# Side-chain requirements of a minibinder against a peptidase M60 domain-containing protein

The target, a peptidase M60 domain-containing protein from Sphingobacteriaceae, possibly a single domain of it: MTANNSWPKLTTYFQKNIADRNFNLGDNDLKMIMFHQLWLGFGDDFYIKLSKTTRENRPAVSTDAEKMRYFMLSACQIAQKDLSDFFRKWGFKVDESVYTAIADLNLPAPMQDLTTLRD

The starting design, an 88-residue minibinder: MEELKKLIDEKGLDDVKKKLKELSKTKLDADELMDIVIAMYDKVEETEKDPEKRKEYKAAIAYLAEIAHAIRFIPPDKEEVKKLLDNL

Co-folded model of the target and the binder:
């Protein structure tokens, strides 16, 4: 997964002010780094557990907003961590009600800043 | 991907390989990819006792599961994923 040419894209993206970041406008290599950092932070079982939960829940999500909401909430639940800061730093442009819903899960913040993870 | 090829061969997962090739040639359905990933993971959990092989196989499967979520929820370029699956 660790394409050498992807990590410079992360560095460039994170030089922007958070307000100027928009995750959905990033290229695919950049977007995959976000997913990969969750793997680095939570281990090999993270996406397997998330897959099993997603297939059991059968989410009826179709718009990008609905998909992002589902992913953000389910990732927090599987990790048992409040990933709000991670998603904000990545420039997830979602309705603030998504972040309120994450806060309502009453989960601890991660022990480390996942946006710094590289392999 | 060499780890996935090895897993498929060693665990006799020809049906999984066929499903992955079908997926690469049609509309890439992330839910089907998740089902396949779950099946491969369960097979490793059930049948592989060597800790080094278990870790190696689980990491390769986790990579596909990561891709499935990217496709499902915040889509990447599906053509690159199709190429990956077709070369198994």
């Amino acid at each position: 997964m660790t394409a050498n040419n992807s990590w410079p894209k992360l560095t460039t993206y994170f030089q922007k002010n958070i307000a100027d970041r928009n995750f959905n406008l990033g290229d695919n290599d950049l977007k995959m780094i976000m997913f990969h950092q969750l793997w680095l932070g939570f281990g090999d079982d993270f996406y397997i557990k998330l897959s099993k939960t997603t297939r059991e829940n059968r989410p009826a999500v179709s718009t990008d907003a609905e998909k992002m909401r589902y992913f953000m909430l389910s990732a927090c639940q599987i990790a048992q961590k409040d990933l709000s800061d991670f998603f904000r730093k990545w420039g997830f442009k979602v309705d603030e009600s998504v972040y309120t819903a994450i806060a309502d899960l009453n989960l601890p913040a991660p022990m480390q800043d996942l946006t710094t993870l590289r392999d | 991907m060499e780890e996935l090829k090895k897993l498929i061969d060693e665990k006799g997962l020809d049906d999984v390989k066929k499903k992955l090739k079908e997926l690469s040639k049609t509309k890439l359905d992330a839910d089907e990819l998740m089902d396949i990933v779950i099946a491969m993971y369960d097979k490793v959990e059930e049948t592989e006792k060597d800790p080094e092989k278990r870790k190696e196989y689980k990491a390769a499967i986790a990579y596909l599961a990561e891709i499935a979520h990217a496709i499902r929820f915040i889509p990447p370029d599906k053509e690159e994923v199709k190429k990956l699956l077709d070369n198994l």

The site is largely helical. Binder helix 3 lies against target I48, S51, K52, T54 and R55, while helix 4 covers a more hydrophobic surface around target M32, F35, W39 and Y47. All structures and binding outcomes here are computed predictions, not experimental measurements. Each design derives from, and is compared with, the best so far, termed the incumbent.

## 1. A65D

A65D is neither favored nor disfavored by the calculation, and the starting design remains the incumbent. In helix 4, aspartate retains alanine's contact with target Y47 and adds hydrogen bonds to target S51 and the I48 backbone. The cost of desolvating a carboxylate may cancel these gains.

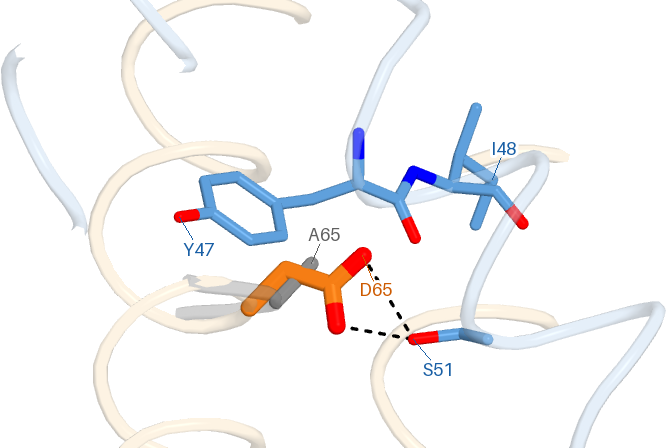
A65D beside target Y47, I48 and S51, with the old side chain gray, the new one orange and target residues blue. Each close-up shows one of several predicted models, with close polar atoms joined by dashes; only those that persist from model to model count as bonds in the text.

## 2. A70M and N87K

Together, A70M and N87K are favored, and both are carried forward. Alanine in helix 4 meets target M32 and F35; the longer methionine also reaches N28. Position 87, in helix 5, makes no lasting target contact either way, so methionine is the likelier contributor, although it is not tested alone.

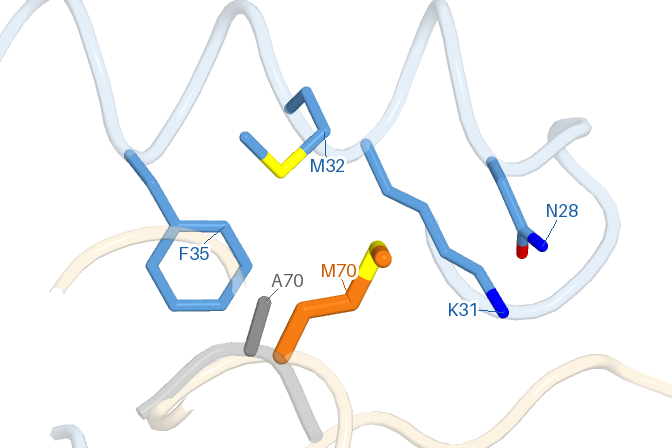
A70M with target N28, K31, M32 and F35.

## 3. H69F

H69F leaves the prediction essentially unchanged and is not retained. Both rings extend from helix 4 to target F35, Y47, L50 and S51, and phenylalanine adds T54. Histidine's polar nitrogens therefore appear dispensable.

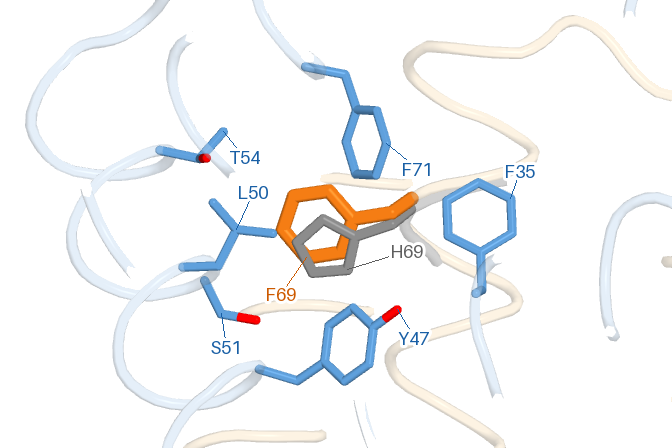
H69F among target F35, Y47, L50, S51, T54 and F71.

## 4. E66N and D77I

E66N with D77I gives a design that the calculation disfavors. Glutamate in helix 4 hydrogen-bonds to target H36; the shorter asparagine loses H36 while staying against target M32, F35 and Y47. In the binder's loop, I77 gains contact with target N28. The missing hydrogen bond is a plausible cause.

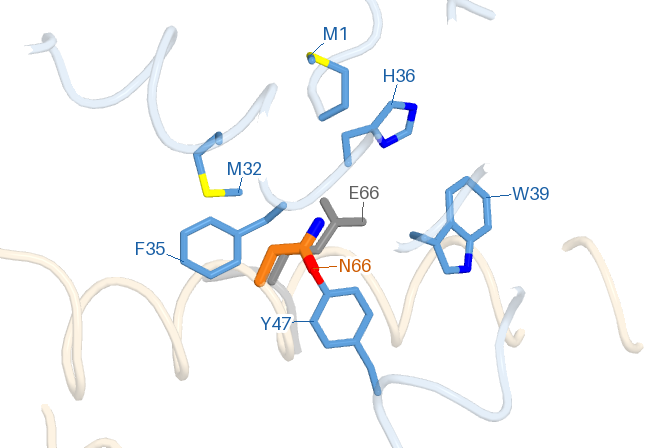
E66N with target M32, F35, H36, W39 and Y47.

## 5. I74M

I74M is favored and gives a new incumbent. From the loop after helix 4, isoleucine touches target F23, K31, F35 and M68. Methionine gives up K31 but adds target M34, F71 and F92, suggesting that a flexible, unbranched chain reaches further into this hydrophobic pocket.

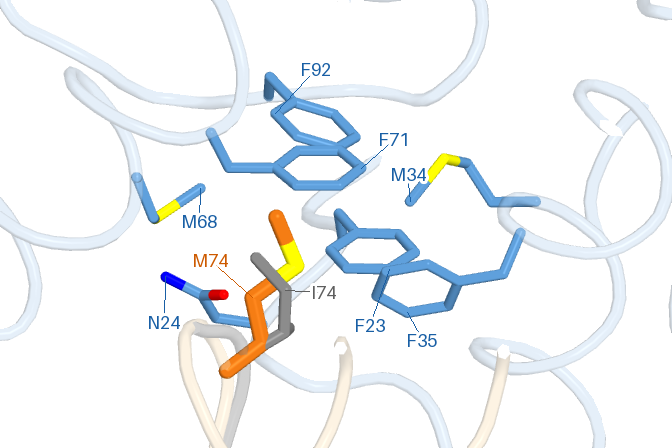
I74M among target F23, M34, F35, M68, F71 and F92.

## 6. M34F

M34F, in binder helix 3, is disfavored. Phenylalanine meets target S51, T54 and R55 as methionine does, but R55 loses its hydrogen bond to the backbone of binder D31 and its packing with binder D35. The rigid ring may disturb the arginine's placement.

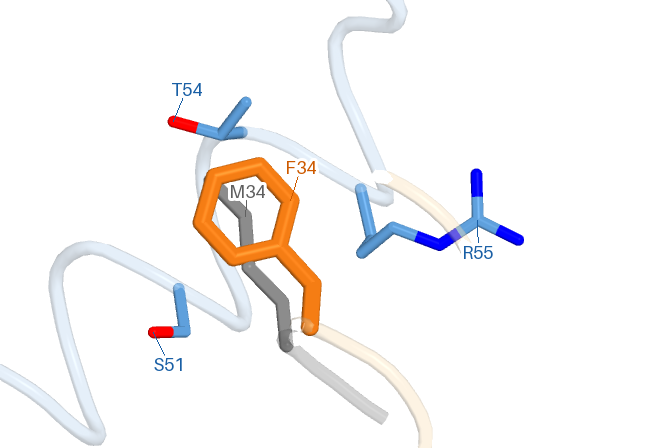
M34F beside target S51, T54 and R55.

## 7. M34T and L84H

Pairing M34T with L84H is disfavored by the calculation. Threonine falls short of target T54, and the same two interactions with target R55 disappear. In helix 5, histidine exchanges leucine's contact with target M32 for packing against target M1 and a hydrogen bond to its backbone. Either mutation could be responsible.

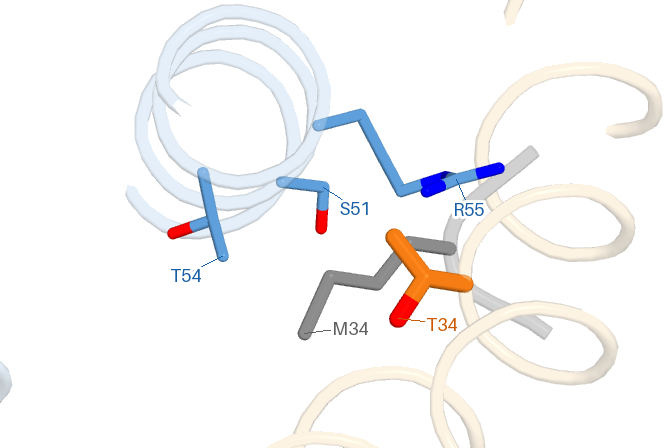
M34T beside target S51, T54 and R55.

## 8. M40F and M70F

The design carrying M40F and M70F is disfavored. Binder position 40 stays off the interface, and F70 retains methionine's target partners, N28, K31, M32 and F35. Nearby, binder I67 loses target M32 and binder M74 loses target F71. Crowding by the ring is possible, as is an internal effect of F40.

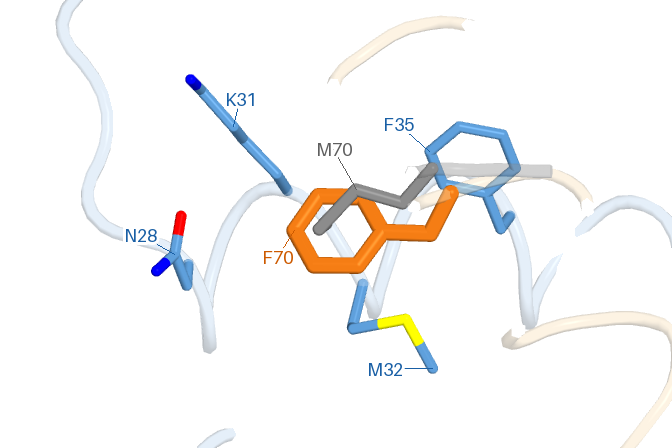
M70F with target N28, K31, M32 and F35.

## 9. M34W and R72L

M34W with R72L is strongly disfavored. Tryptophan loses target S51, as does binder I38, and the binder D31 backbone no longer bonds to target R55. In helix 4, leucine forfeits arginine's hydrogen bond to the target P59 backbone and only grazes target K67. Disruption on both helices may explain the large penalty.

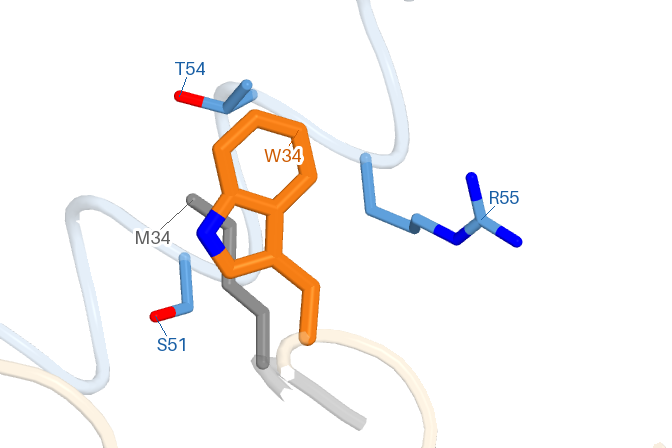
M34W beside target S51, T54 and R55.

## 10. A62L and L84H

The combination of A62L and L84H is disfavored by the calculation. In helix 4, leucine extends alanine's contact with target W39 to D44 and Y47. Binder H84, however, abandons target M32 without finding a stable partner, which may mask any benefit at position 62.

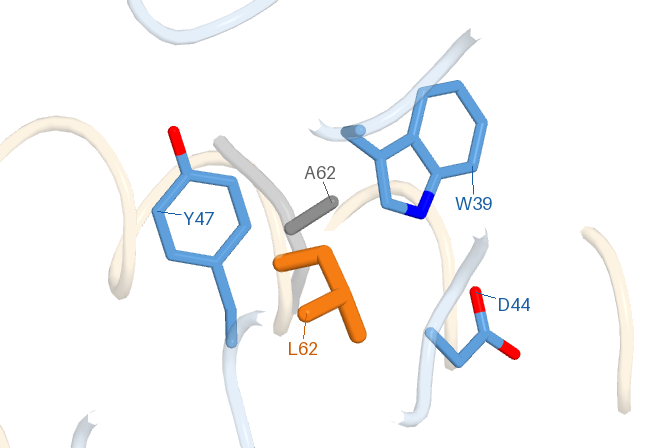
A62L with target W39, D44 and Y47.

## 11. E66M

As a single mutation, E66M is disfavored. Methionine keeps all of glutamate's packing partners and adds target W39, but the hydrogen bond to target H36 is gone. That polar interaction appears to be worth more than extra hydrophobic surface.

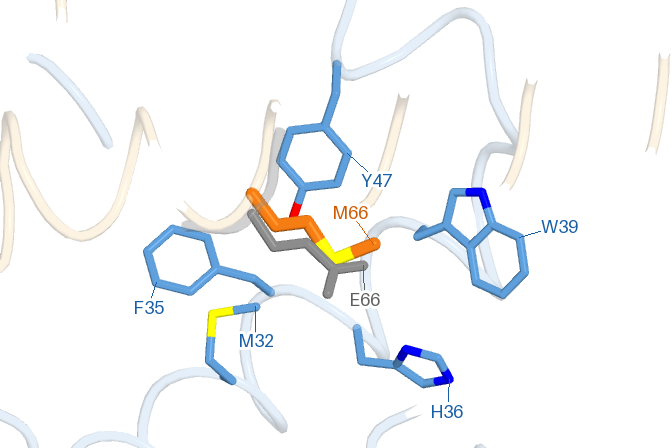
E66M with target M32, F35, H36, W39 and Y47.

## 12. Y41T, E66L, F73H and L88E

Y41T, E66L, F73H and L88E are jointly disfavored. Binder T41 keeps target I48 but loses D44, and binder L66 trades target H36 for W39. Binder H73 gains target F35 while losing T54 and Y70; the terminal residue remains outside the interface. The loss of H36 fits earlier results, but the effects cannot be separated.

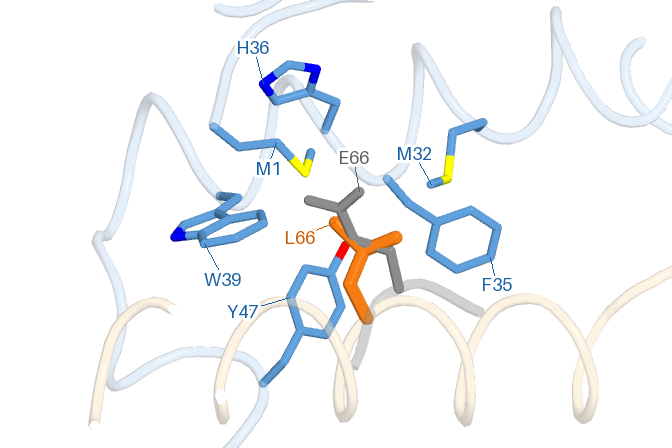
E66L with target M32, F35, H36, W39 and Y47.

## 13. I38G and E66N

Combining I38G with E66N is disfavored. Glycine removes isoleucine's packing against target S51 and K52 and may destabilize helix 3, where D31 loses its salt bridge to target R55. Asparagine hydrogen-bonds to target Y47 instead of H36. Both mutations may contribute.

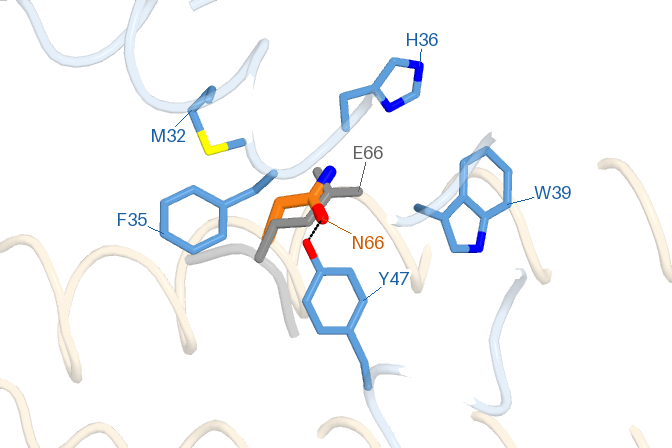
E66N beside target M32, F35, H36, W39 and Y47.

## 14. E66R and F73W

E66R with F73W is neither favored nor disfavored, so the incumbent stands. Tryptophan retains phenylalanine's contacts with target T54, K67, Y70 and F71. Arginine reverses the charge at position 66 yet still hydrogen-bonds to target H36, suggesting that reach and hydrogen bonding matter more here than charge.

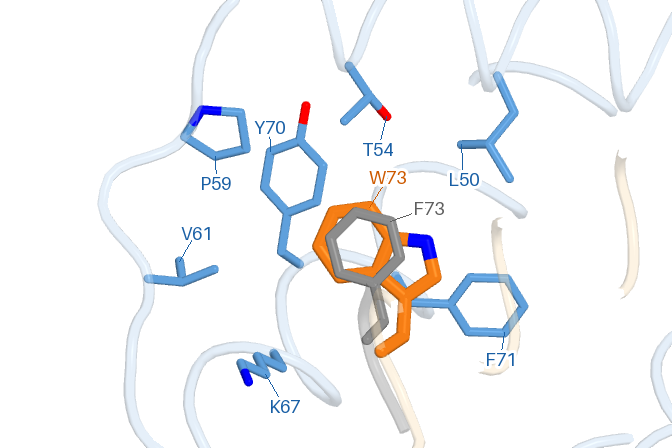
F73W among target T54, K67, Y70 and F71.

## 15. M34F, Y57W, A62I and L84Y

M34F, Y57W, A62I and L84Y together are favored by the calculation, and all four enter the incumbent. Binder I62 reaches beyond target W39 to D44 and Y47. Binder Y84 keeps target M32, adds N28, and hydrogen-bonds to both the side chain and backbone of target D29.

Binder W57 has no persistent target contact, while F34, disfavored alone, again comes with losses around target R55. Positions 62 and 84 are thus the likeliest sources of the gain.

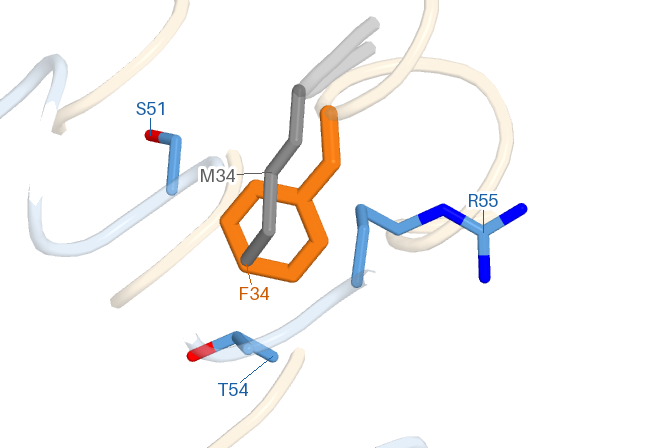
M34F with target S51, T54 and R55.

## 16. A65T

A65T is disfavored by the calculation. Threonine touches only target Y47, as alanine does, while binder I62 loses that tyrosine. Since aspartate was tolerated earlier, the difficulty may be β-branching within a helix rather than size.

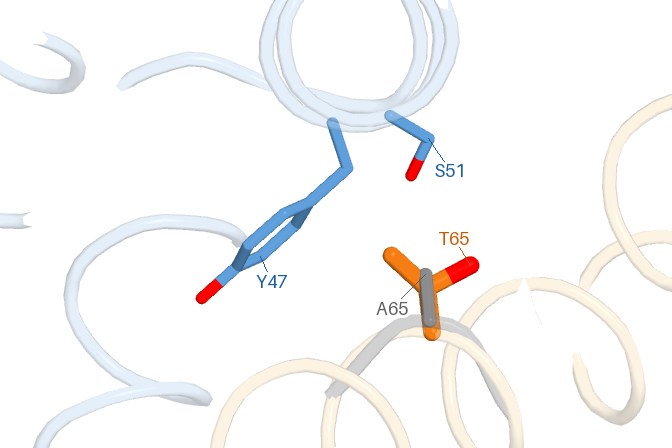
A65T beside target Y47 and S51.

## 17. M70L and D77N

M70L and D77N make no appreciable difference and are not kept. Leucine preserves methionine's contacts with target N28, K31, M32 and F35, so either side chain seems adequate. Binder residue 77 loses its backbone hydrogen bond to target N28 and now merely brushes it.

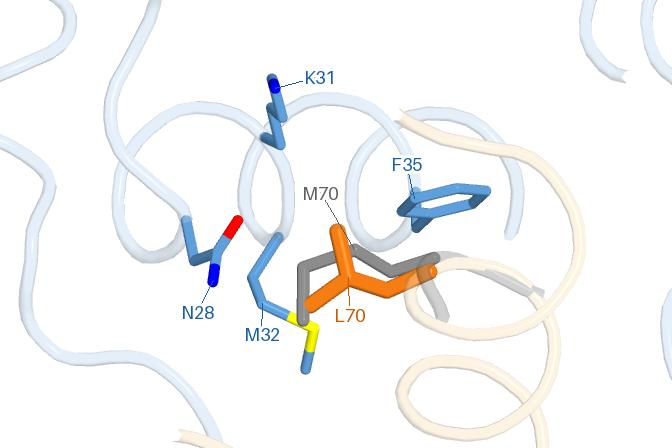
M70L with target N28, K31, M32 and F35.

## 18. I62A and Y84I

The pair I62A and Y84I is disfavored. Alanine retains target W39 but not D44 or Y47, and binder I84 loses target M32 and the hydrogen bonds to D29, scarcely reaching N28. This supports the interpretation of design 15 without distinguishing the two positions.

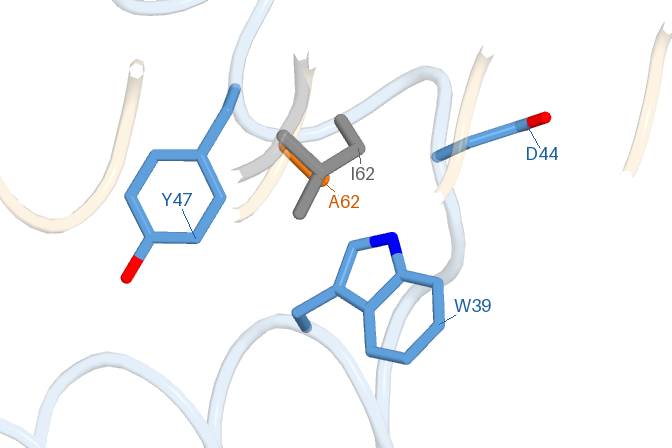
I62A with target W39, D44 and Y47.

## 19. H69A and P76L

H69A with P76L is favored, and this design becomes the incumbent. Alanine keeps only target F35, giving up Y47, L50, S51 and F71, while loop position 76 remains marginal to the interface. Binder D31 and D35 recover their lost interactions with target R55, although binder M74 loses target M68 and F92 as it regains K31. A smaller residue may let the helices settle differently, but the contacts do not clearly explain the gain.

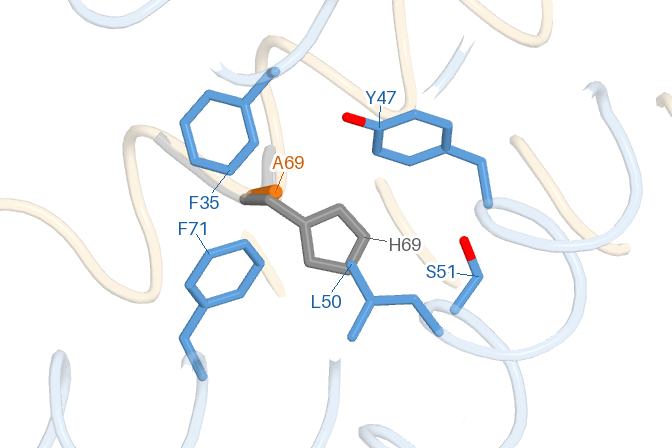
H69A among target F35, Y47, L50, S51 and F71.

## The final design and the target's preferences

Design 19 is the best overall: MEELKKLIDEKGLDDVKKKLKELSKTKLDADELFDIVIAMYDKVEETEKDPEKRKEWKAAIIYLAEIAAMIRFMPLDKEEVKKYLDKL

It carries M34F, Y57W, A62I, H69A, A70M, I74M, P76L, L84Y and N87K. The calculation strongly favors it over the start and predicts its interface with confidence.

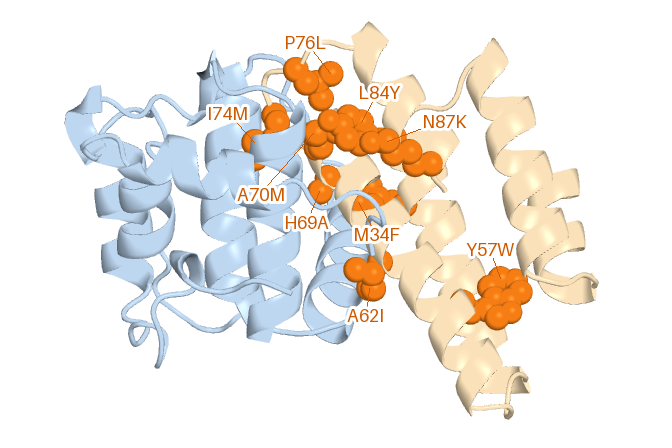
The final complex, with the target pale blue, the binder pale orange and side chains that differ from the start as orange spheres.

The predictions favor a binder that covers the hydrophobic surface around target M32, F35 and F71, using methionine at binder position 74, methionine or leucine at 70, and a large aromatic residue at 73. Within this patch, position 66 is best served by a long polar side chain that hydrogen-bonds to target H36. Isoleucine at 62, against target W39 and Y47, and tyrosine at 84, bonded to target D29, are favored in combination. Position 69 need not be large. On helix 3, the favored models keep binder D31 and D35 paired with target R55, and the final one holds binder I38 against target S51 and K52.

The predictions argue against losing the H36 hydrogen bond and against threonine at 65. With less certainty, because other mutations accompany them, they also discourage glycine at 38, phenylalanine at 70, histidine at 84, and threonine or tryptophan at 34. Although the final design carries F34, the only isolated comparison at that position favors methionine.